User: The binder covers a mostly helical surface, edged by loops, on a Clostridium sigma-70 family RNA polymerase sigma factor, possibly just one domain of it.

The target is MKIENNILEFDKLCSDAKSGNTDALKLIMEKLKPFIIKKSLNIHLKNYDIEDFISISNISLYKAIKCFDFKRKRNFFPYAIMTIKNNLNMEIRKASKNWMESSLDEHMEKGENVLLSSTERLMEDVFLNKQEVLELMKVLTLEEKNIILGVYYKNMSLADYARISKRDYKKCKNLKLKAIRKMRKFI

The starting 68-residue minibinder is PPPPPRPRRLFALFQRFRRAQQLRFQLFYILRSGPDNSPAARKRFEEADARFRAAAKEFEKVAEEVLR

Folding the sequences together gives this model.
């Protein structure tokens, strides 16, 4: 019942965002931020930072909004989640040849395998991501937590964060990297 | 081998896009709900709206180059 209302809310927000409502776009991005952060923390690739996966995820979400076709009798939320996951998996395959063999036929399940009951389970899992990220942040010192919130939730550049907090840039960079490493150990 | 993605540039563009989006939202709210509906307040919103649109276009352009 309540999950069905949230699924329909995403459809309404997508429709509004496609019509040029920038506040609807903002709200979709905010609602999916915990999922994107949790997913990005779970990916480890040489020469890639968490920011790469956050960026790919947000681009994928933006394209999902533009490309979503309401005539196909499916909901936006599962389409958006699968679009994000598929694009992230594509980047993993590009970076690692071993992943190409282990990804069996996943691209065929997109629209046809997303039933309403499967959508409800998917939304439940995504909603848990907010609490899961909050739990991961408990392993951080206050200083580390403030940097993570400034950079990834408030969208401050690290340079701006260091300047506003009157802290050394290199120390902020090292604390940020330490915070991410600590969160990844507990995920 | 092709050079690795430009992750720092793309994430910085995303951050700029999101900051511009938030500022535009805050200024729009002030115009619709606050006591200040002056020409100066409208100009600040219009400038923020223009910055948001420019940041979004740049983010899209670079993102398409990276993902393709």
């Amino acid at each position: 019942m309540k999950i069905e209302n949230n699924i329909l809310e995403f459809d309404k927000l997508c429709s509004d965002a496609k019509s040029g409502n920038t506040d609807a776009l903002k709200l979709i991005m905010e609602k999916l931020k915990p999922f994107i952060i949790k997913k990005s923390l779970n990916i480890h690739l040489k020469n890639y930072d968490i920011e790469d996966f956050i960026s790919i995820s947000n681009i994928s979400l933006y394209k999902a909004i533009k490309c979503f076709d309401f005539k196909r009798k499916r909901n936006f939320f599962p389409y958006a989640i699968m679009t994000i996951k598929n694009n992230l998996n594509m980047e993993i395959r590009k970076a690692s040849k071993n992943w190409m063999e282990s990804s069996l036929d996943e691209h065929m399940e997109k629209g046809e395998n997303v039933l309403l009951s499967s959508t409800e389970r998917l939304m439940e899992d995504v909603f848990l991501n907010k609490q899961e990220v909050l739990e991961l942040m408990k392993v951080l010192t206050l200083e580390e937590k403030n940097i993570i919130l400034g950079v990834y939730y408030k969208n401050m550049s690290l340079a701006d964060y260091a300047r506003i907090s009157k802290r050394d840039y290199k120390k902020c960079k090292n604390l940020k990297l330490k915070a991410i490493r600590k969160m990844r150990k507990f995920i | 081998p092709p050079p690795p993605p430009r992750p720092r540039r793309l994430f910085a563009l995303f951050q700029r896009f999101r900051r511009a989006q938030q500022l535009r939202f805050q200024l729009f709210y002030i115009l619709r709900s606050g006591p200040d509906n002056s020409p100066a307040a409208r100009k600040r919103f219009e400038e923020a709206d223009a910055r948001f649109r420019a940041a979004a276009k740049e983010f899209e352009k670079v993102a398409e180059e990276v993902l393709r």

How does it sit there?

Reply: Its first helix runs across target M29, S55 and N58 and meets the loop around target N155, while its second lies against target T22, I59 and Y62. All structures and outcomes here are a model's predictions, plausible but untested.

User: The first step mutates the binder with P3R/L67E. What happens?

Reply: Binder P3 has no steady partner, and L67 rests on target I59 and K63. The variant is far less likely to bind, by the model. It has no reliable placement, so neither mutation can be singled out, and the starting design remains the current lead.

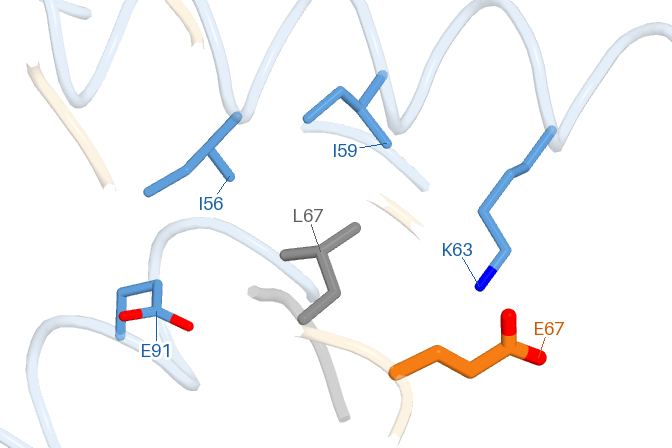
L67E near target I56, I59, K63 and E91, with the old side chain gray, the new one orange and target residues blue, as in all the close-ups. The close-ups each come from a single predicted structure, whose polar contacts are dashed; the discussion ignores those that don't recur across predictions.

User: What about R18M/L67E?

Reply: Binder R18 lies on target M29 and N155, close to the like charge of target K33; L67 again starts on target I59 and K63. Predicted binding is greatly reduced, with no trustworthy pose. Both steps so far trade a hydrophobic contact at binder position 67 for a charge, which may be costly in this background.

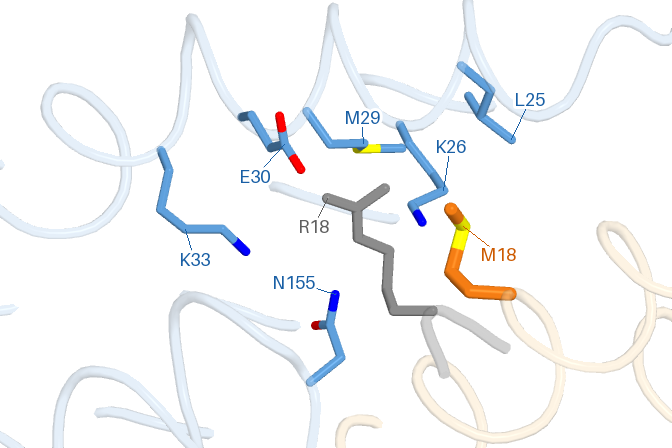
R18M beside target K26, M29, K33 and N155.

User: And R18E/F59M?

Reply: This reverses the binder charge near target K33 and replaces the ring that leans on target I59. The pair is predicted to weaken binding. The model cannot place it confidently, so the reason is unclear, but offering K33 an opposite charge is not enough here.

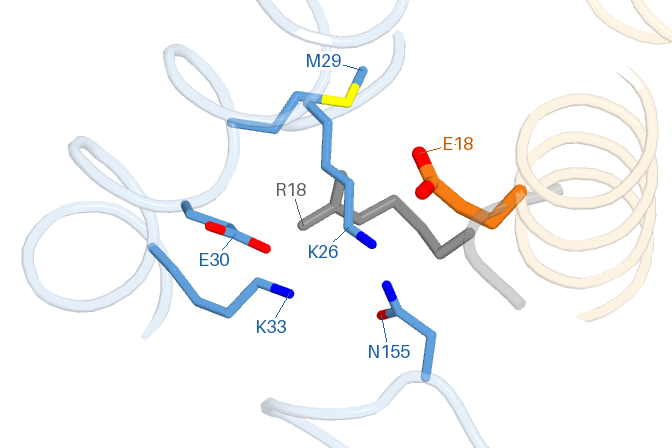
R18E near target M29, E30, K33 and N155.

User: How does P7L/R18M/A56L fare?

Reply: Binder P7 touches target D52, R18 sits on target M29 and N155, and A56 has no regular partner. The modelled interface improves greatly, making this the current lead.

Binder L7 contacts target D52 and I56 and forms a backbone hydrogen bond to target S55. M18 lies against target K26, M29 and N155, L56 grazes target L25, and binder R8 gains a salt bridge to target D52. Leucine supplies the backbone NH that proline lacks, and methionine keeps a long side chain without repelling target K33. Either could help, but the three mutations share the credit.

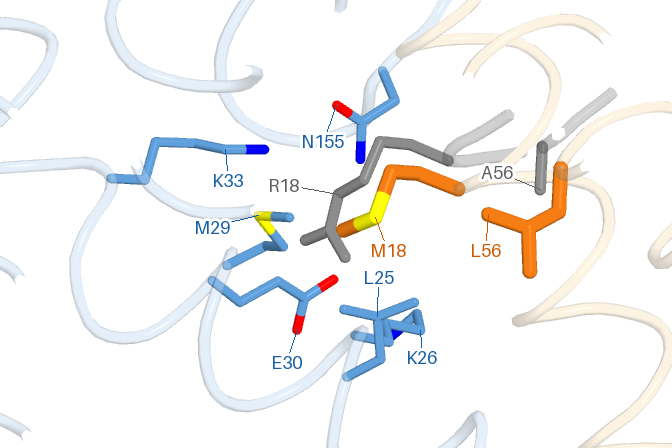
R18M and A56L with target L25, K26, M29, K33 and N155.

User: From that lead, what does M18F/E60D/L67F do?

Reply: Binder M18 covers target K26, M29 and N155, E60 hydrogen-bonds to target Y62, and L67 meets target I59 and K63. The combination is predicted to be very damaging and yields no dependable pose. The rings may fit poorly, or aspartate may be too short to reach the tyrosine.

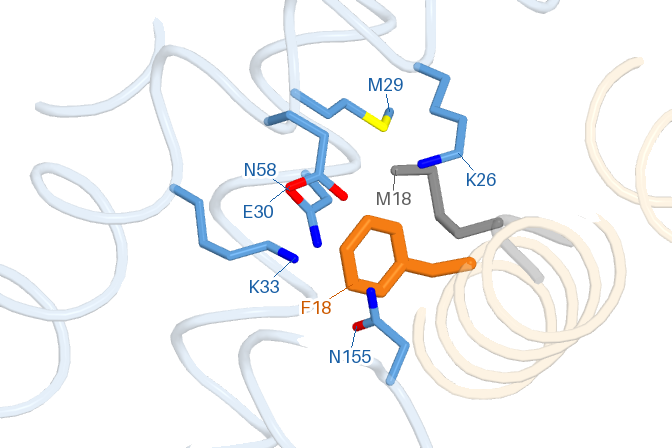
M18F among target K26, M29, E30 and N155.

User: What about Q15E/L67F?

Reply: Binder Q15 hydrogen-bonds to the backbone of target V151 and M156 and touches target N155, while L67 is on target I59 and K63. Predicted binding falls sharply, and the placement is uncertain. Glutamate cannot donate hydrogen bonds as glutamine does, a possible cause, though L67F also appears in the previous setback.

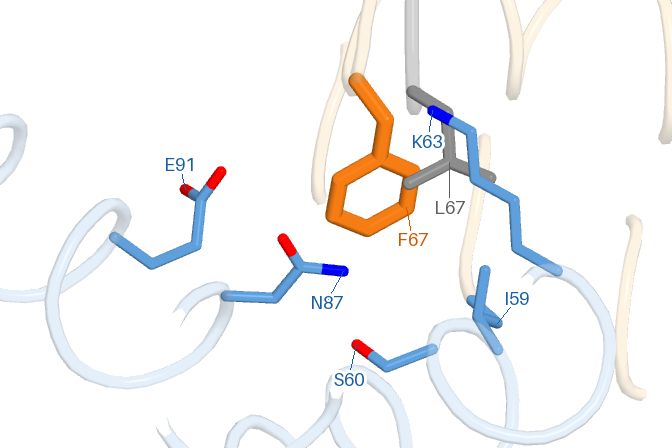
L67F near target I59, S60 and K63.

User: And Q15Y/M18R?

Reply: This replaces the same binder glutamine and the methionine on target K26, M29 and N155. By the model, the variant is much less likely to bind. No pose is convincing. Tyrosine may not reproduce the amide's backbone bonds, and arginine could restore the repulsion from target K33.

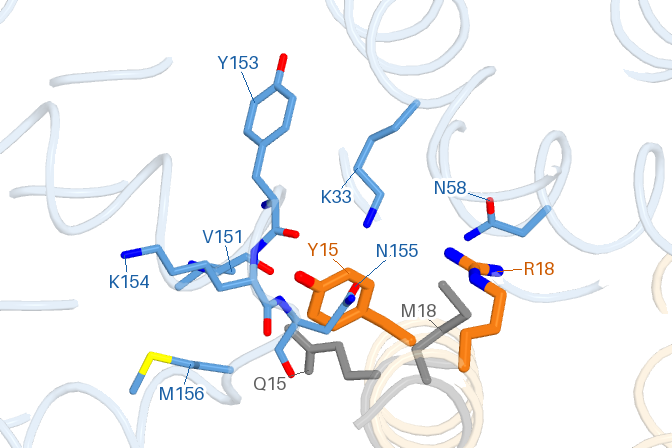
M18R and Q15Y with target K33, V151, N155 and M156.

User: What follows from R19E/L56E?

Reply: Binder R19 hydrogen-bonds to the backbone of target K154 and lies along target N155 and M156; L56 only brushes target L25. The modelled interface deteriorates. The binder shifts, E19 finds no lasting partner, and E56 just skims target Y62. Losing arginine's hold on the loop could explain it, as could putting a charge in place of the leucine.

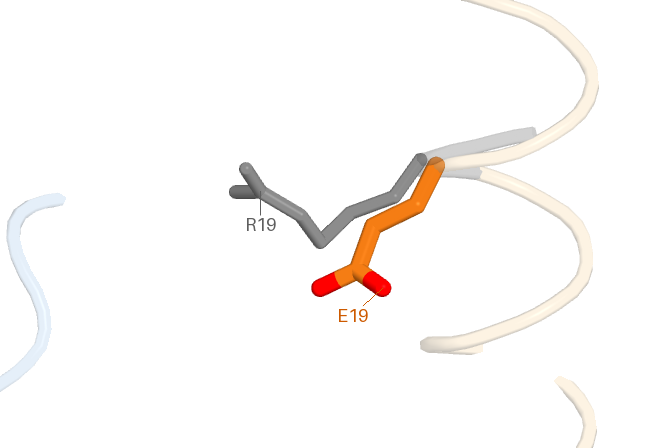
Close-up of the binder's R19E mutation.

User: How about L10A/L67E?

Reply: Both binder leucines rest on target I59, and L67 also touches target K63. The pair is predicted to strengthen binding greatly and becomes the current lead.

Binder A10 still reaches target I59, while E67 forms a salt bridge with target K94, despite the nearby negative charge of target E91. Binder L7 now settles against target S55, and F59 against target N58. The smaller alanine may let the helices seat better. L67E also appears in two poor variants, so its effect seems to depend on the accompanying mutations.

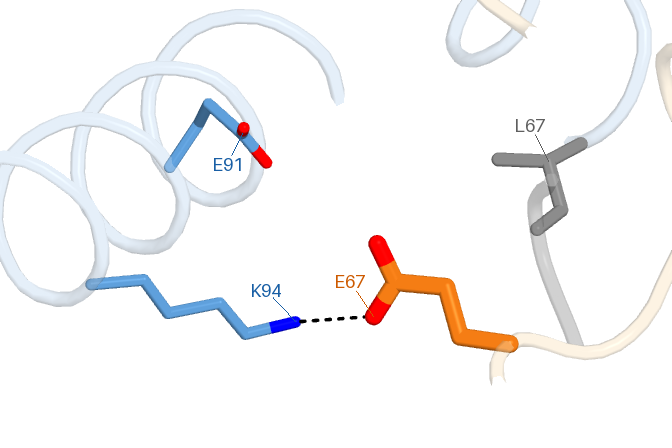
L67E with target E91 and K94.

User: What does P1S/P3K/M18L do to this lead?

Reply: Binder P1 touches target A95, P3 sits on target N47, Y48 and D52, and M18 spans target K26, M29, E30 and N155. Predicted binding is reduced.

Binder S1 hydrogen-bonds to the backbone of target K94, and K3 makes a salt bridge with target D52. However, L18 keeps only target K26 and N155, and A10 loses target I59. The new polar bonds may not repay the lost packing, with branched leucine covering less than methionine.

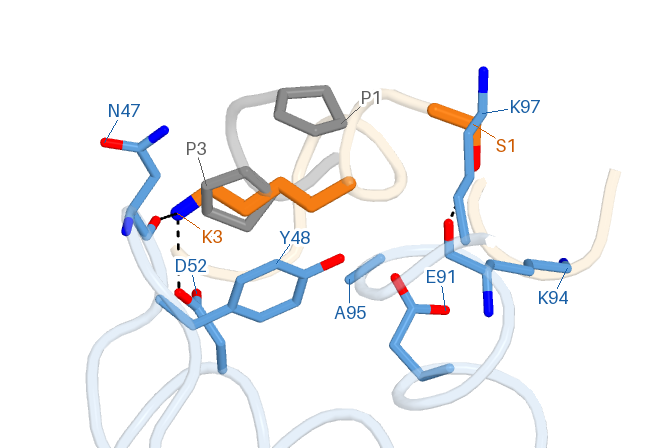
P3K and P1S near target N47, Y48, D52 and K94.

User: And Q21A/F52T?

Reply: Binder Q21 hydrogen-bonds to target D23 and touches target K26, while F52 leans on target T22. The pair is predicted to be advantageous and is carried forward as the current lead.

Binder A21 keeps the contact with target K26, T52 keeps target T22, and F17 gains target T22 and L25. Trimming two neighbors may give that ring room to reach the target, though their separate effects are unknown.

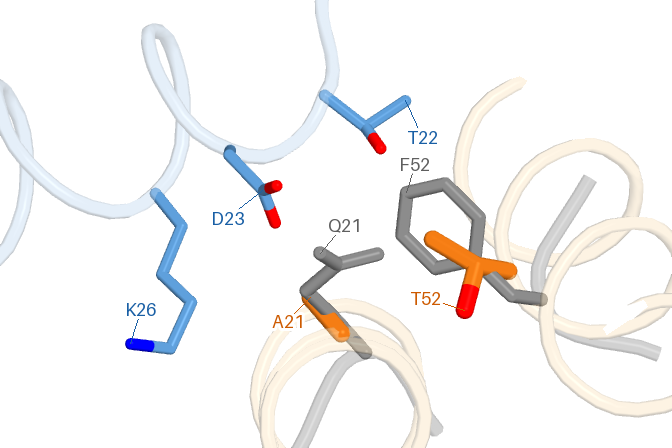
Q21A and F52T facing target T22, D23 and K26.

User: What about F14N/F25M?

Reply: Binder F14 lies on target M29 and N58, and F25 has only a glancing contact with target D23. Predicted binding is essentially unchanged, so the lead stands. Binder N14 hydrogen-bonds to target N58, and M25 touches target D23, K26 and L27. Binder F17 and F59 pick up target M29, perhaps compensating for the missing ring.

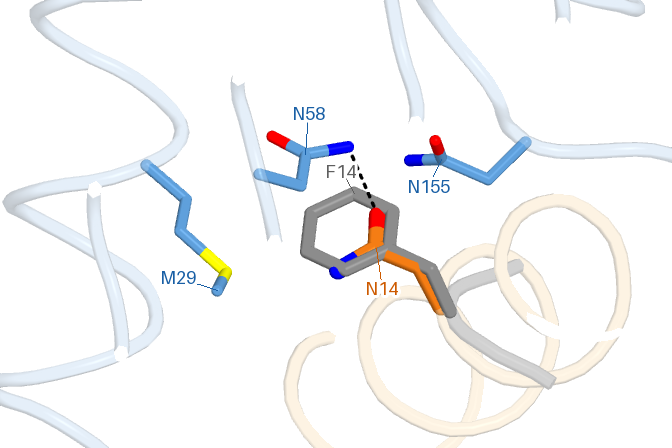
F14N with target M29, N58 and N155.

User: And if the mutations are F14N/F45L?

Reply: Besides the ring on target M29 and N58, this changes binder F45, which has no stable target contact. The pair is predicted to be tolerated, without displacing the lead. Binder L45 likewise has no partner, and N14 again bonds to target N58, apparently an even trade for aromatic packing.

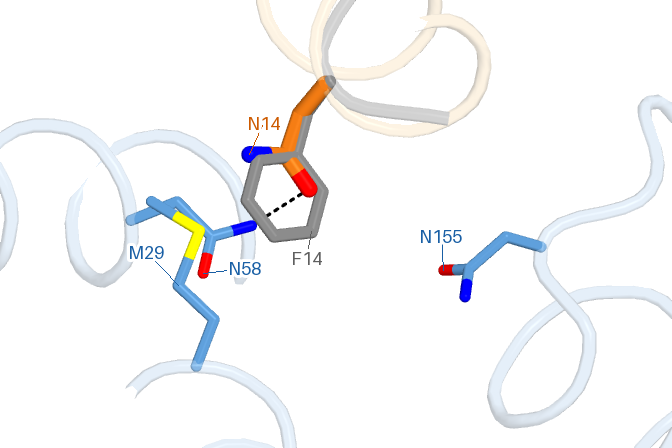
F14N beside target M29, N58 and N155.

User: How does F14N/Q22K/F28A compare?

Reply: Binder F14 covers target M29 and N58, Q22 hydrogen-bonds to target K26, and F28 makes no consistent contact. The variant is about as likely to bind as the lead, by the model. Binder N14 bonds to target N58, K22 hardly meets target K26, and A28 remains without a partner. The glutamine's bond seems dispensable.

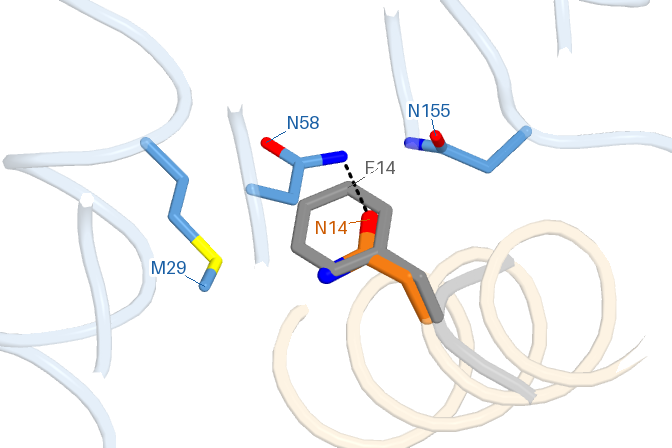
F14N near target M29, N58 and N155.

User: What happens with P1N/A63E?

Reply: Binder P1 lightly touches target K46, N47, Y48 and A95. Binder A63 nestles against target I59 and Y62, with a backbone hydrogen bond to target K63. These mutations are predicted to weaken binding severely.

Binder N1 stays marginal. E63 gains a salt bridge to target K63 but loses target I59 and Y62, and binder L7 comes away from target D52 and S55. Glutamate probably fits this snug spot poorly, although P1N may contribute.

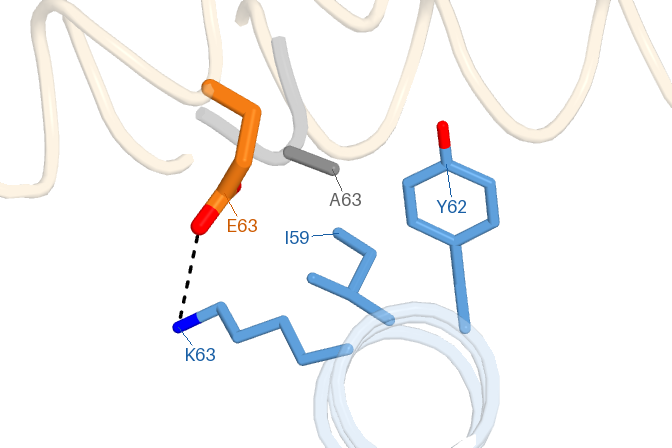
A63E against target I59, Y62 and K63.

User: What about Q22K/F25M/L27A?

Reply: Binder Q22 bonds to target K26, F25 grazes target D23, and L27 has no steady partner. The modelled interface is neither better nor worse. Binder M25 rests on target K26, K22 scarcely reaches it, and A27 gains nothing, suggesting that this edge contributes little.

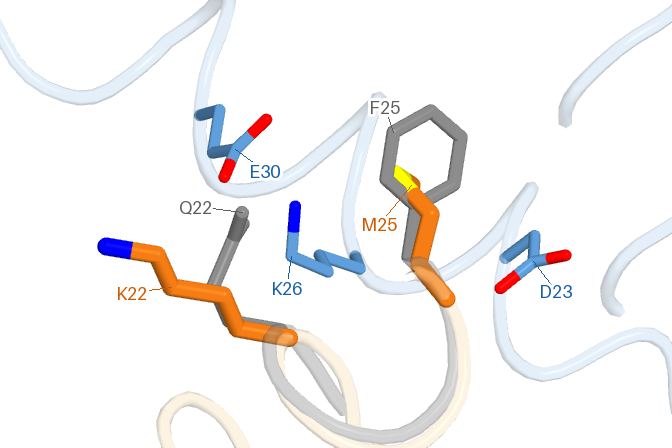
Q22K and F25M near target D23, K26 and E30.

User: And F14N/Q22K?

Reply: These replace the binder ring on target M29 and N58 and the amide bonded to target K26. Predicted binding holds level. Binder N14 bonds to target N58, and K22 makes only slight contact with target K26. The outcome matches the version including F28A, so that ring appears to matter little.

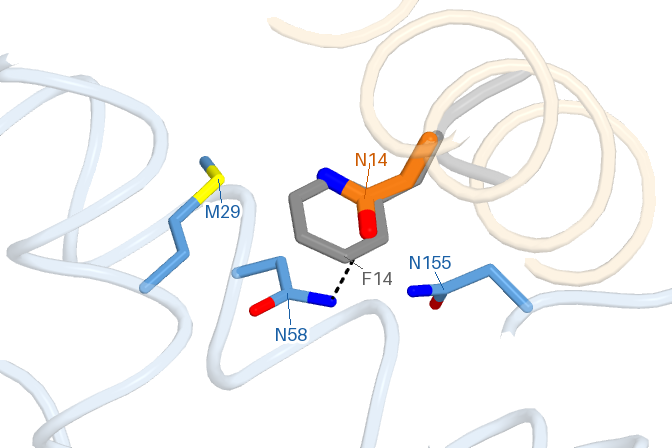
F14N alongside target M29, N58 and N155.

User: What does Q22K/F25M give?

Reply: Binder Q22 again starts bonded to target K26, with F25 just touching target D23. The pair is predicted to be tolerated, with no gain. Binder M25 lies on target D23, while K22 only brushes target K26. Including or omitting L27A thus makes no evident difference.

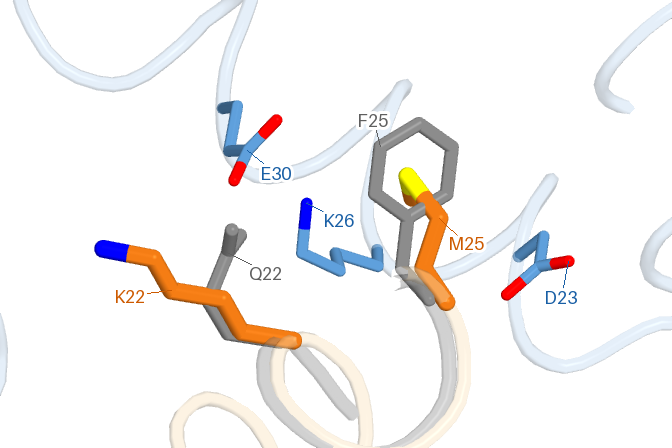
Q22K and F25M beside target D23, K26 and E30.

User: Which design is best overall?

Reply: The one carrying P7L/L10A/R18M/Q21A/F52T/A56L/L67E. It has a confidently modelled interface and is far more likely to bind than the starting design, by the model.

Its sequence is PPPPPRLRRAFALFQRFMRAAQLRFQLFYILRSGPDNSPAARKRFEEADARTRAALKEFEKVAEEVER

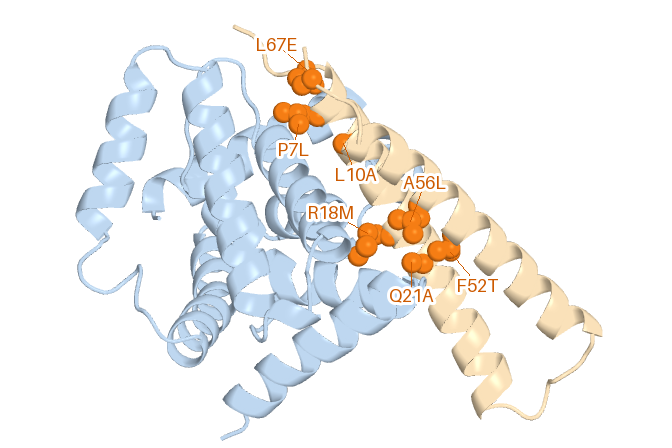
The whole final complex, with the target pale blue, the binder pale orange and side chains that differ from the start as orange spheres.

User: So what does this target want from a binder?

Reply: The predictions favor mostly nonpolar packing along the first helix: binder L7 on target D52, S55 and I56, F17 on target T22 and L25, and flexible, uncharged M18 across target K26, M29, E30 and N155. Binder F11, never mutated, covers target E51, I54 and Y152. On the second helix, L56 meets target L25, while F59 and E60 engage target Y62.

They also favor hydrogen-bond donors, binder Q15 and R19, against the target backbone from V151 to M156. Small side chains suit binder positions 10 and 63, by target I59, and 21 and 52, by target K26 and T22. Binder position 14 accepts phenylalanine or asparagine, and 22, 25, 27, 28 and 45 tolerate the substitutions tried. Glutamate at binder position 67 depends on context, and its bridge to target K94 is not a steady feature of the final model.

Since mutations come in groups, the cautions are inferences: avoid removing the donors at binder positions 15 and 19, putting charge or a ring at 18, enlarging 63, or placing phenylalanine at 67. In these predictions, a new salt bridge does not make up for lost close packing.